The target is a HEAT repeat domain-containing protein from Candidatus Micrarchaeota, and the sequence used here may be a single domain of it. The site is a helical surface that mixes hydrophobic side chains with charged and polar ones. The binder is a nanobody (VHH). All structures and effects on binding are computed, not measured.

Target sequence: MSSAIGLKKDKLTAELKDADKRIKLARKGDYIALLKFIDNNSVSPEDKYSSILELLKITNSRQVGFRGLEYLISCINSKYSEEERMDRMRTMLKEIISQQLNSPMVRKAALAELETIG

Starting nanobody: QVQLVESGGSLVQPGGSLRLSCAASGRTLSLPAIGWFRQAPGKEREFVAAIAWLSGSTNYADSAKGRFTLSRDNTKNTVYLQMNSLKPDDTAVYYCAAGRNIFRVRDEEQYKYWGQGTQVTVSS

The two are predicted to dock like this:
């Protein structure tokens, strides 16, 4: 009886792999779709990272922005040695700050984290 | 270097409530998660709940759902665990810990810094 939920999740996953659909989700600020995308084990961590990084450059949603930023931070913390993390964090944060056009809160959060790093 | 200090543990009767605090000496980007774990005598330490500093997003173990509530105060660098409807099975030392990955909060191994623990005893 739970297979209907599984089928719905699989369909959403296929839609989120498409770059155009990810852009539409960013414009709509669809927080639930972001959560399901992050949870989808069929998408490689590299694809998730790059897709969410692009989303953060254009989203005007506070919830999408904060959750997405948390995801990118967690990925860097998991993937890189302590010595490499700072440079990777700075690069990621600077990229978001330089290209974020629509959400002062996401940009402000990225600036605050960058200042913490130094 | 982050130091974590738990407080609020005490002796309470079944059905009672306690509020635990976890005061962090600071917040860093590399440690976006605070988790609560507990260890009863003779048992392995187990996940209770976790919260993200940035979004306030929470995750609860099944044993905690509906009875425990996490919150945070980013201006005080403090996380609070409100525990209601306490049962004798909740008796344990409760630890807070700072973790690197808000999406793997149940994974004890990703928590870098741990507090010393605070004892909660639920006894009639």
């Amino acid at each position: 009886m739970s297979s209907a939920i599984g089928l719905k999740k699989d369909k959403l996953t296929a839609e989120l792999k498409d770059a155009d659909k990810r852009i539409k989700l960013a414009r709509k600020g669809d927080y639930i779709a972001l959560l399901k995308f992050i949870d989808n084990n069929s998408v490689s961590p590299e694809d998730k990272y790059s897709s969410i990084l692009e989303l953060l450059k254009i989203t005007n949603s506070r919830q999408v922005g904060f959750r997405g930023l948390e995801y990118l931070i967690s990925c860097i913390n998991s993937k890189y040695s302590e010595e490499e993390r700072m440079d990777r964090m700075r690069t990621m944060l600077k990229e978001i700050i330089s290209q974020q056009l629509n959400s002062p809160m996401v940009r402000k959060a990225a600036l605050a984290e960058l200042e913490t790093i130094g | 270097q982050v130091q974590l200090v738990e407080s609020g543990g005490s002796l309470v009767q079944p059905g009672g409530s306690l509020r635990l605090s976890c005061a962090a000496s600071g917040r860093t980007l590399s440690l976006p998660a605070i988790g609560w774990f507990r260890q009863a005598p003779g048992k392995e330490r187990e996940f209770v709940a976790a919260i993200a500093w940035l979004s306030g997003s929470t995750n609860y173990a099944d044993s905690a759902k509906g009875r425990f509530t996490l919150s945070r105060d980013n201006t005080k660098n403090t996380v609070y665990l409100q525990m209601n409807s306490l049962k004798p099975d909740d008796t344990a030392v409760y630890y807070c810990a700072a973790g690197r990955n808000i999406f793997r909060v149940r994974d004890e191994e990703q928590y870098k810094y741990w507090g010393q623990g605070t004892q909660v005893t639920v006894s009639s």

Residues are numbered sequentially along each chain, not by an antibody scheme. Initially, CDR1 lies near target Ile73, Asn77 and Glu113, CDR2 near Phe66, Arg67 and Glu70, and CDR3 along Tyr71, Ser74 and Ser78. Each variant is built on and compared with the reference, the best design so far, which changes only when a variant ranks better.

## Variant 1: S30Y

Binder Ser30, in CDR1, makes a backbone hydrogen bond with target Asn77. With tyrosine in its place, the design ranks about the same. The bond survives, as it need not depend on the side chain, and the ring finds no steady partner.

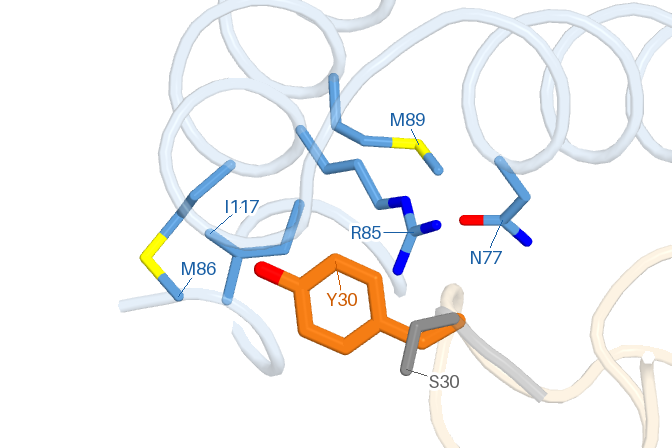
S30Y near target Asn77, Met86 and Met89, with the old side chain in gray, the new one in orange and target residues in blue. Here and below, any dashes link polar atoms that lie close in one sampled model; only those that persist from model to model count as bonds in the text.

## Variant 2: S57D

Aspartate replaces CDR2 Ser57, which hydrogen-bonds to target Arg67. Predicted binding is essentially unchanged. Asp57 forms a salt bridge with Arg67 and a hydrogen bond with target Tyr31, but the cost of stripping water from the charges may cancel the gain.

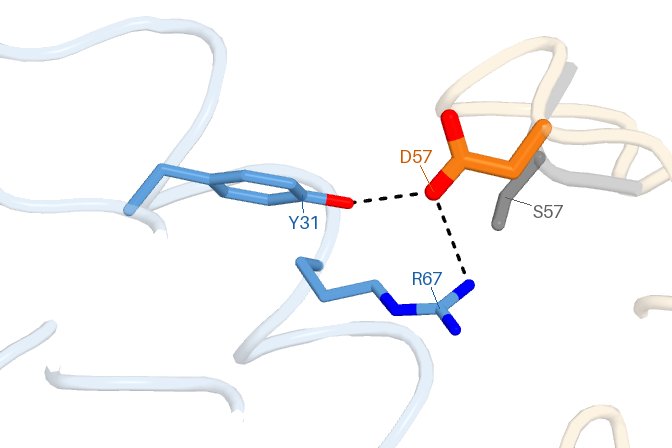
S57D beside target Tyr31 and Arg67.

## Variant 3: R100Q and I102M

In CDR3, Arg100 contacts target Asn77 and lies against the like-charged target Arg85, while Ile102 touches target Glu70 and makes a backbone hydrogen bond with Ser74. The double mutant ranks better and becomes the reference.

Gln100 keeps the contacts with Asn77, and Met102 reproduces those of isoleucine. Relief of repulsion at position 100 is a plausible cause, although binder Lys112 now sits near Arg85 and neither mutation is tested alone.

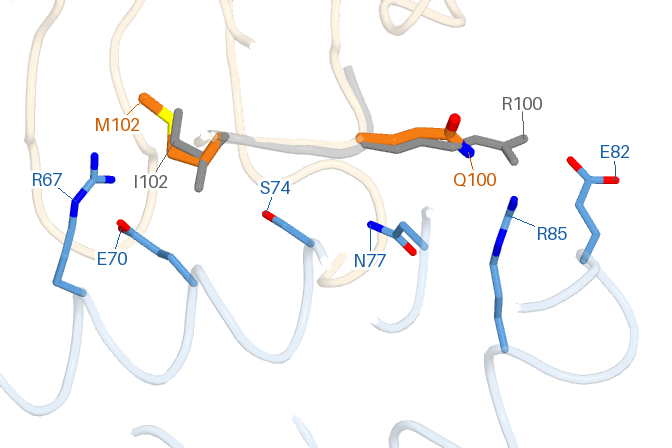
R100Q and I102M with target Glu70, Ser74, Asn77 and Arg85.

## Variant 4: S30R

Binder Ser30, with its backbone bond to target Asn77, now becomes arginine. Predicted binding is stronger, and the mutation is carried forward.

Arg30 retains that bond, lies along target Met86, Met89 and Ile117, and forms a salt bridge with target Glu113, which also gains a hydrogen bond from binder Thr28. Arginine probably offers what tyrosine could not: a flexible stem for the hydrophobic surface and a positive tip for the neighboring acid.

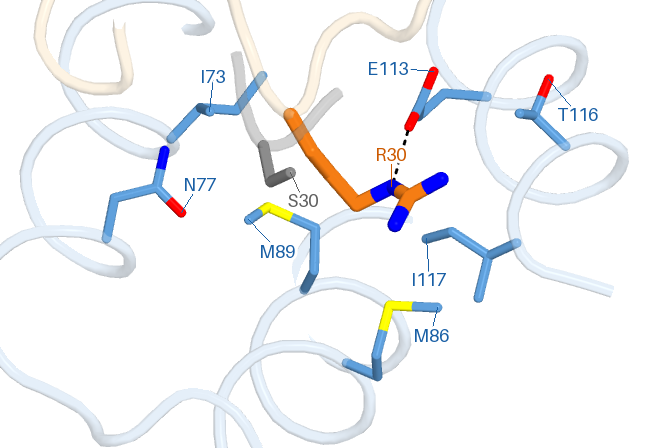
S30R among target Asn77, Met86, Met89, Glu113 and Ile117.

## Variant 5: S57Y

In the current reference, binder Ser57 only grazes target Tyr31 and Arg67. Mutation to tyrosine leaves the ranking much as it was. The ring rests against target Leu35 and Arg67, but this added contact brings no evident benefit, and serine stays.

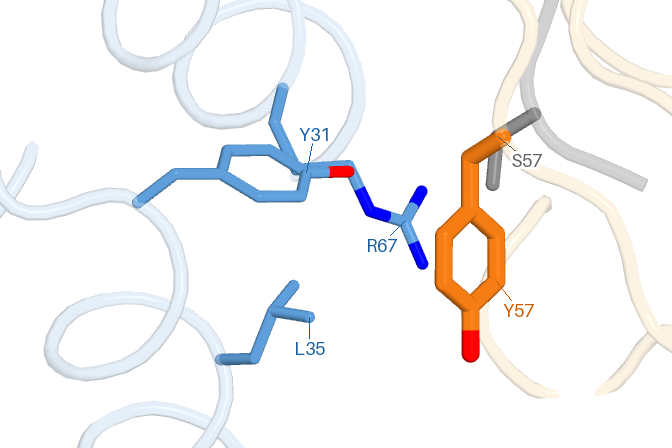
S57Y with target Tyr31, Leu35 and Arg67.

## Variant 6: L29F and S57R

Binder Leu29 touches target Ala109 and Glu113, with a backbone hydrogen bond to the latter, while Ser57 skims target Tyr31 and Arg67. With phenylalanine and arginine at these positions, the variant ranks far worse.

Phe29 moves onto target Met86, Met89 and Ile117, and binder Arg30 loses the last two, suggesting that the ring displaces its neighbor. Arg57 hydrogen-bonds to target Tyr31 but brings positive charge close to Arg67. Either effect could account for the loss.

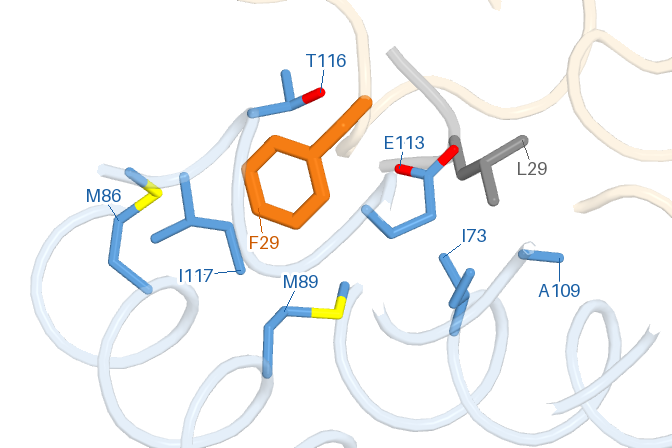
L29F with target Met86, Met89, Ala109, Glu113 and Ile117.

## Variant 7: L31F, P32Y and S57Y

Aromatic residues replace binder Leu31, which has no stable contact, Pro32, which touches target Ile73, and the loosely engaged Ser57. The result ranks better, and all three mutations enter the reference.

Phe31 settles against target Leu69, Glu70, Ile73 and Glu113. Tyr32 makes no lasting contact, and Tyr57 leans on target Arg67. CDR1 also rearranges its contacts, with Arg30 reaching target Ala112 while Thr28 and Leu29 lose their hydrogen bonds to Glu113. Burial of Phe31 is the likeliest source of the gain, since S57Y alone was neutral, but an effect of P32Y on loop shape cannot be excluded.

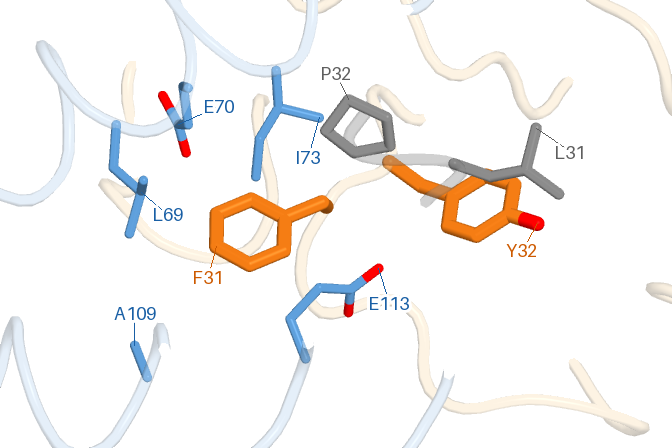
L31F and P32Y near target Leu69, Glu70, Ile73 and Glu113, with the old binder laid onto the new pose.

## Variant 8: R30Q and L54W

Binder Arg30 now touches target Ala112, pairs with Glu113 and hydrogen-bonds to Thr116. Binder Leu54 contacts target Phe66 and Ala109 and makes a backbone bond with Glu70. Predicted binding is far weaker when they become glutamine and tryptophan.

Gln30 holds no steady contact, and Trp54 meets target Phe66 and Leu69 without the bond to Glu70. Both the lost charge pair and the bulk of the indole may contribute.

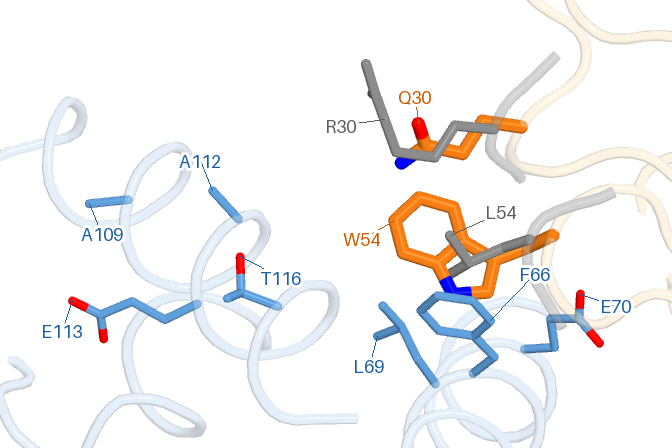
L54W and R30Q with target Phe66, Leu69, Glu70, Glu113 and Thr116.

## Variant 9: F31Y

This mutation adds a hydroxyl to binder Phe31, the ring lying against target Leu69, Glu70, Ile73 and Glu113. The variant ranks far worse.

The tyrosine gains hydrogen bonds with target Glu113 and, through the backbone, Asn77, but leaves Leu69 and Glu70 for Ile117. Binder Leu54 also loses target Phe66, and binder Asn101 its bond to target Ser78. The hydroxyl apparently fits poorly where the plain ring sat, and the new hydrogen bonds do not repay the disturbed packing.

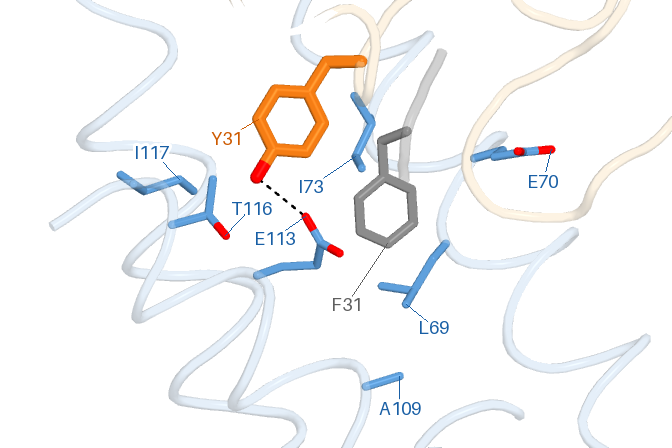
F31Y among target Leu69, Glu70, Ile73, Glu113 and Ile117.

## Variant 10: Y57D and M102I

Binder Tyr57 rests on target Arg67, while Met102 covers target Glu70 and Ile73 and makes backbone bonds with Arg67 and Ser74. Aspartate and isoleucine here make predicted binding much weaker.

The nanobody cannot be placed reliably, so contacts offer no explanation. Both residues were tolerated in earlier designs, which suggests that their effects depend on the surrounding sequence.

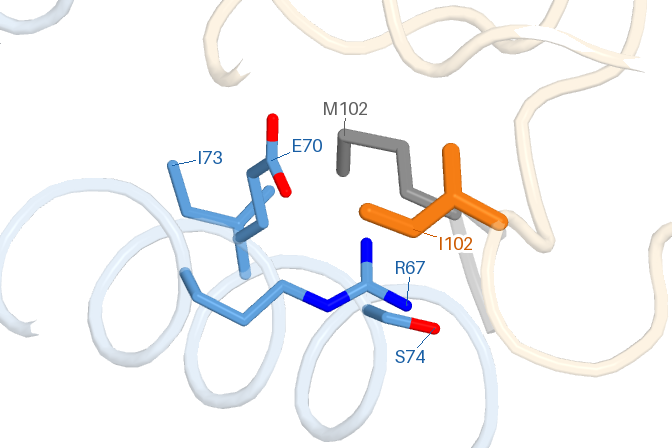
M102I with target Arg67, Glu70, Ile73 and Ser74.

## Variant 11: A52N and S55Y

In CDR2, Ala52 brushes target Arg67 and Glu70, and Ser55 sits against target Phe66 and Arg67 while bonding to Glu70 through both backbone and side chain. Enlarging both gives a variant that ranks far worse.

No dependable binding geometry emerges. Tyrosine is probably too large to reproduce the close hydrogen bonding of serine, though Asn52 may share responsibility.

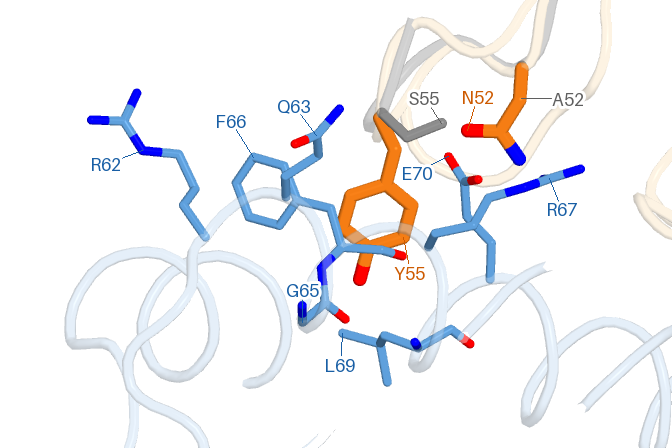
S55Y and A52N near target Phe66, Arg67 and Glu70, with the variant laid onto the earlier design's pose.

## Variant 12: R30Y, Y57Q and F103S

These mutations remove binder Arg30 from target Glu113, Tyr57 from target Arg67, and Phe103 from a surface formed by target Ile38, Arg67, Glu70 and Tyr71. Far weaker binding is predicted.

The nanobody shifts, and its Ser55 loses the hydrogen bonds to Glu70. Tyr30 touches target Phe66, Gln57 has no stable partner, and Ser103 only grazes target Ser74 and Ser78. Loss of an aromatic anchor at position 103 is a reasonable explanation, but it cannot be separated from the other changes.

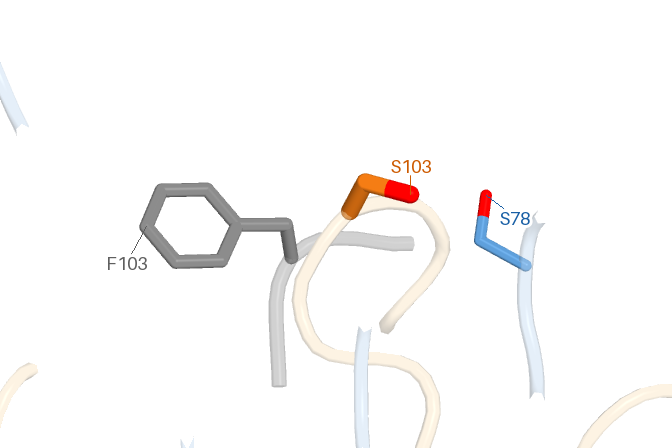
F103S near target Ser78, with the old binder laid onto the new pose.

## Variant 13: R30Y

Here tyrosine alone replaces binder Arg30, the partner of target Ala112, Glu113 and Thr116. The variant ranks worse.

Tyr30 makes only glancing contact with target Glu70 and Ala112. Binder Arg27 takes up a salt bridge with Glu113, evidently without making up the difference. Together with variants 1 and 4, this suggests that position 30 benefits from the charge and reach of arginine more than from size.

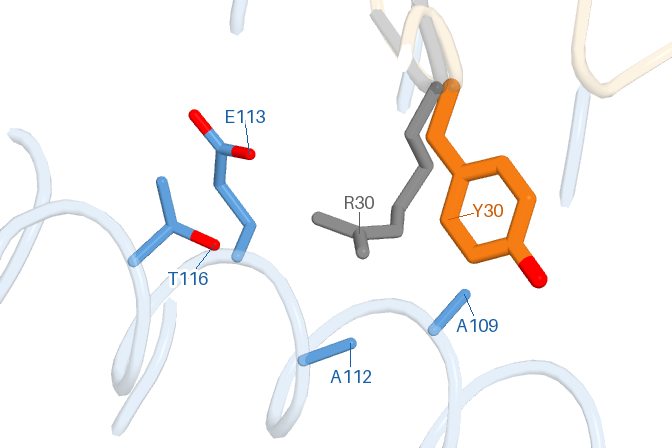
R30Y with target Ala109, Ala112, Glu113 and Thr116.

## Variant 14: A52N and L54P

Binder Ala52 lies at the edge of target Arg67 and Glu70, and Leu54 spans target Phe66 and Ala109 with a backbone bond to Glu70. Asparagine and proline in their places leave predicted binding far weaker.

Asn52 hydrogen-bonds to Glu70, but Pro54 merely touches that residue. The nanobody moves, drawing its Phe31 off target Leu69 and Glu70. Proline lacks an amide hydrogen and restricts the backbone, so it may disrupt CDR2, although its effect is not isolated.

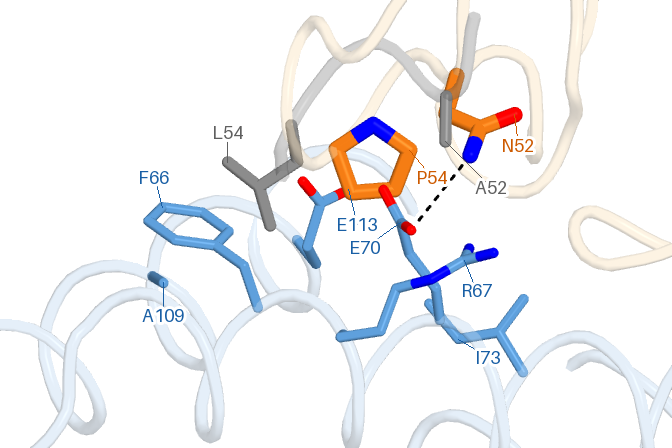
L54P and A52N with target Phe66, Arg67, Glu70 and Ala109.

## Variant 15: F31Y, Y57D and F103L

Three binder rings change together: Phe31 by target Leu69 and Ile73, Tyr57 by target Arg67, and Phe103 by target Ile38 and Tyr71. This combination ranks far worse.

The modelled complex is too uncertain for contacts to be read. F31Y was very damaging alone and may suffice, so little can be concluded about leucine at position 103.

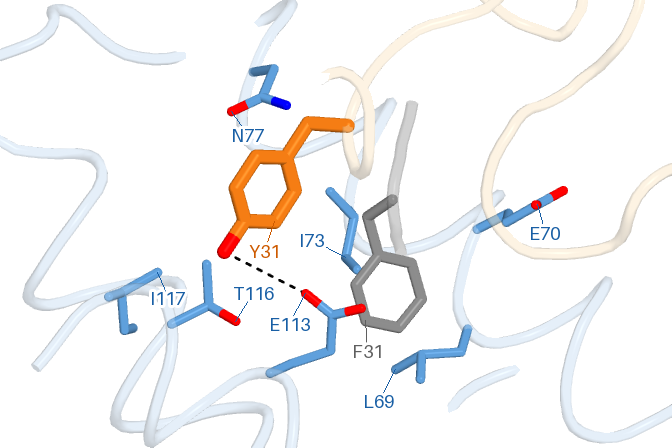
F31Y with target Leu69, Glu70, Ile73, Asn77 and Glu113.

## Variant 16: L54P and Y57F

Proline replaces binder Leu54, which contacts target Phe66, Glu70 and Ala109, while Tyr57, against target Arg67, loses its hydroxyl. Predicted binding is much weaker than for the reference.

Phe57 keeps the contact with Arg67. Pro54 touches Phe66 and Glu70 but gives up Ala109 and the backbone hydrogen bond, making proline the more likely cause.

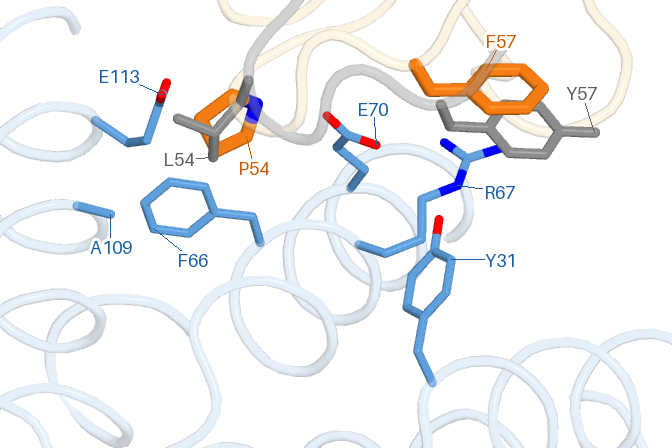
L54P and Y57F with target Phe66, Arg67, Glu70 and Ala109.

## The final design and the target's preferences

The best design overall is variant 7, which carries S30R, L31F, P32Y, S57Y, R100Q and I102M. It ranks far better than the starting nanobody, and its interface is predicted with confidence.

Final sequence: QVQLVESGGSLVQPGGSLRLSCAASGRTLRFYAIGWFRQAPGKEREFVAAIAWLSGYTNYADSAKGRFTLSRDNTKNTVYLQMNSLKPDDTAVYYCAAGQNMFRVRDEEQYKYWGQGTQVTVSS

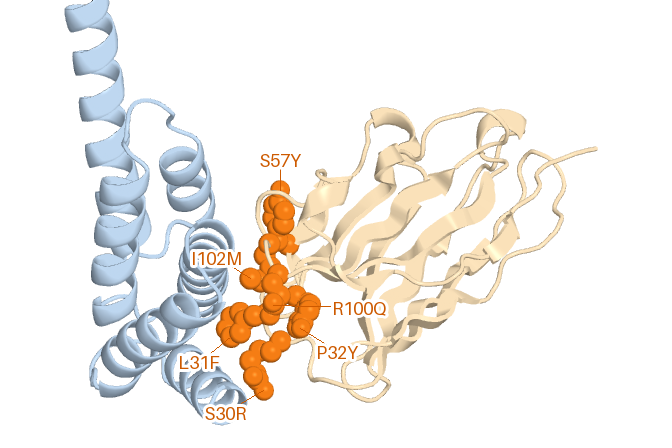
The final complex, with the target in pale blue, the binder in pale orange and side chains that differ from the start as orange spheres.

In CDR1, the predictions favor a long, positive side chain at position 30, where arginine reaches target Glu113 and Thr116, and a nonpolar ring at position 31, where phenylalanine covers target Leu69 and Ile73. These preferences have the firmest support, because single mutations test them.

The others are inferred from contacts and combined mutations. In CDR2, the predictions favor an aliphatic Leu54 against target Phe66 and Ala109 and a small, polar Ser55, both hydrogen-bonded to target Glu70. In CDR3, they favor a neutral Gln100 at target Asn77, a polar Asn101 at target Ser78, a flexible, hydrophobic Met102 over target Glu70 and Ile73, and an aromatic Phe103 against target Ile38 and Tyr71. Binder position 57 appears less decisive, since neither single mutation there changes the ranking appreciably.

The predictions argue against tyrosine at binder position 31 and against giving up Arg30. More tentatively, they disfavor proline or tryptophan at 54, larger residues at 29, 52 and 55, loss of the ring at 103, and positive charge beside target Arg67 or Arg85. Across these variants, added hydrogen bonds do not rescue predicted binding when the hydrophobic contacts are displaced.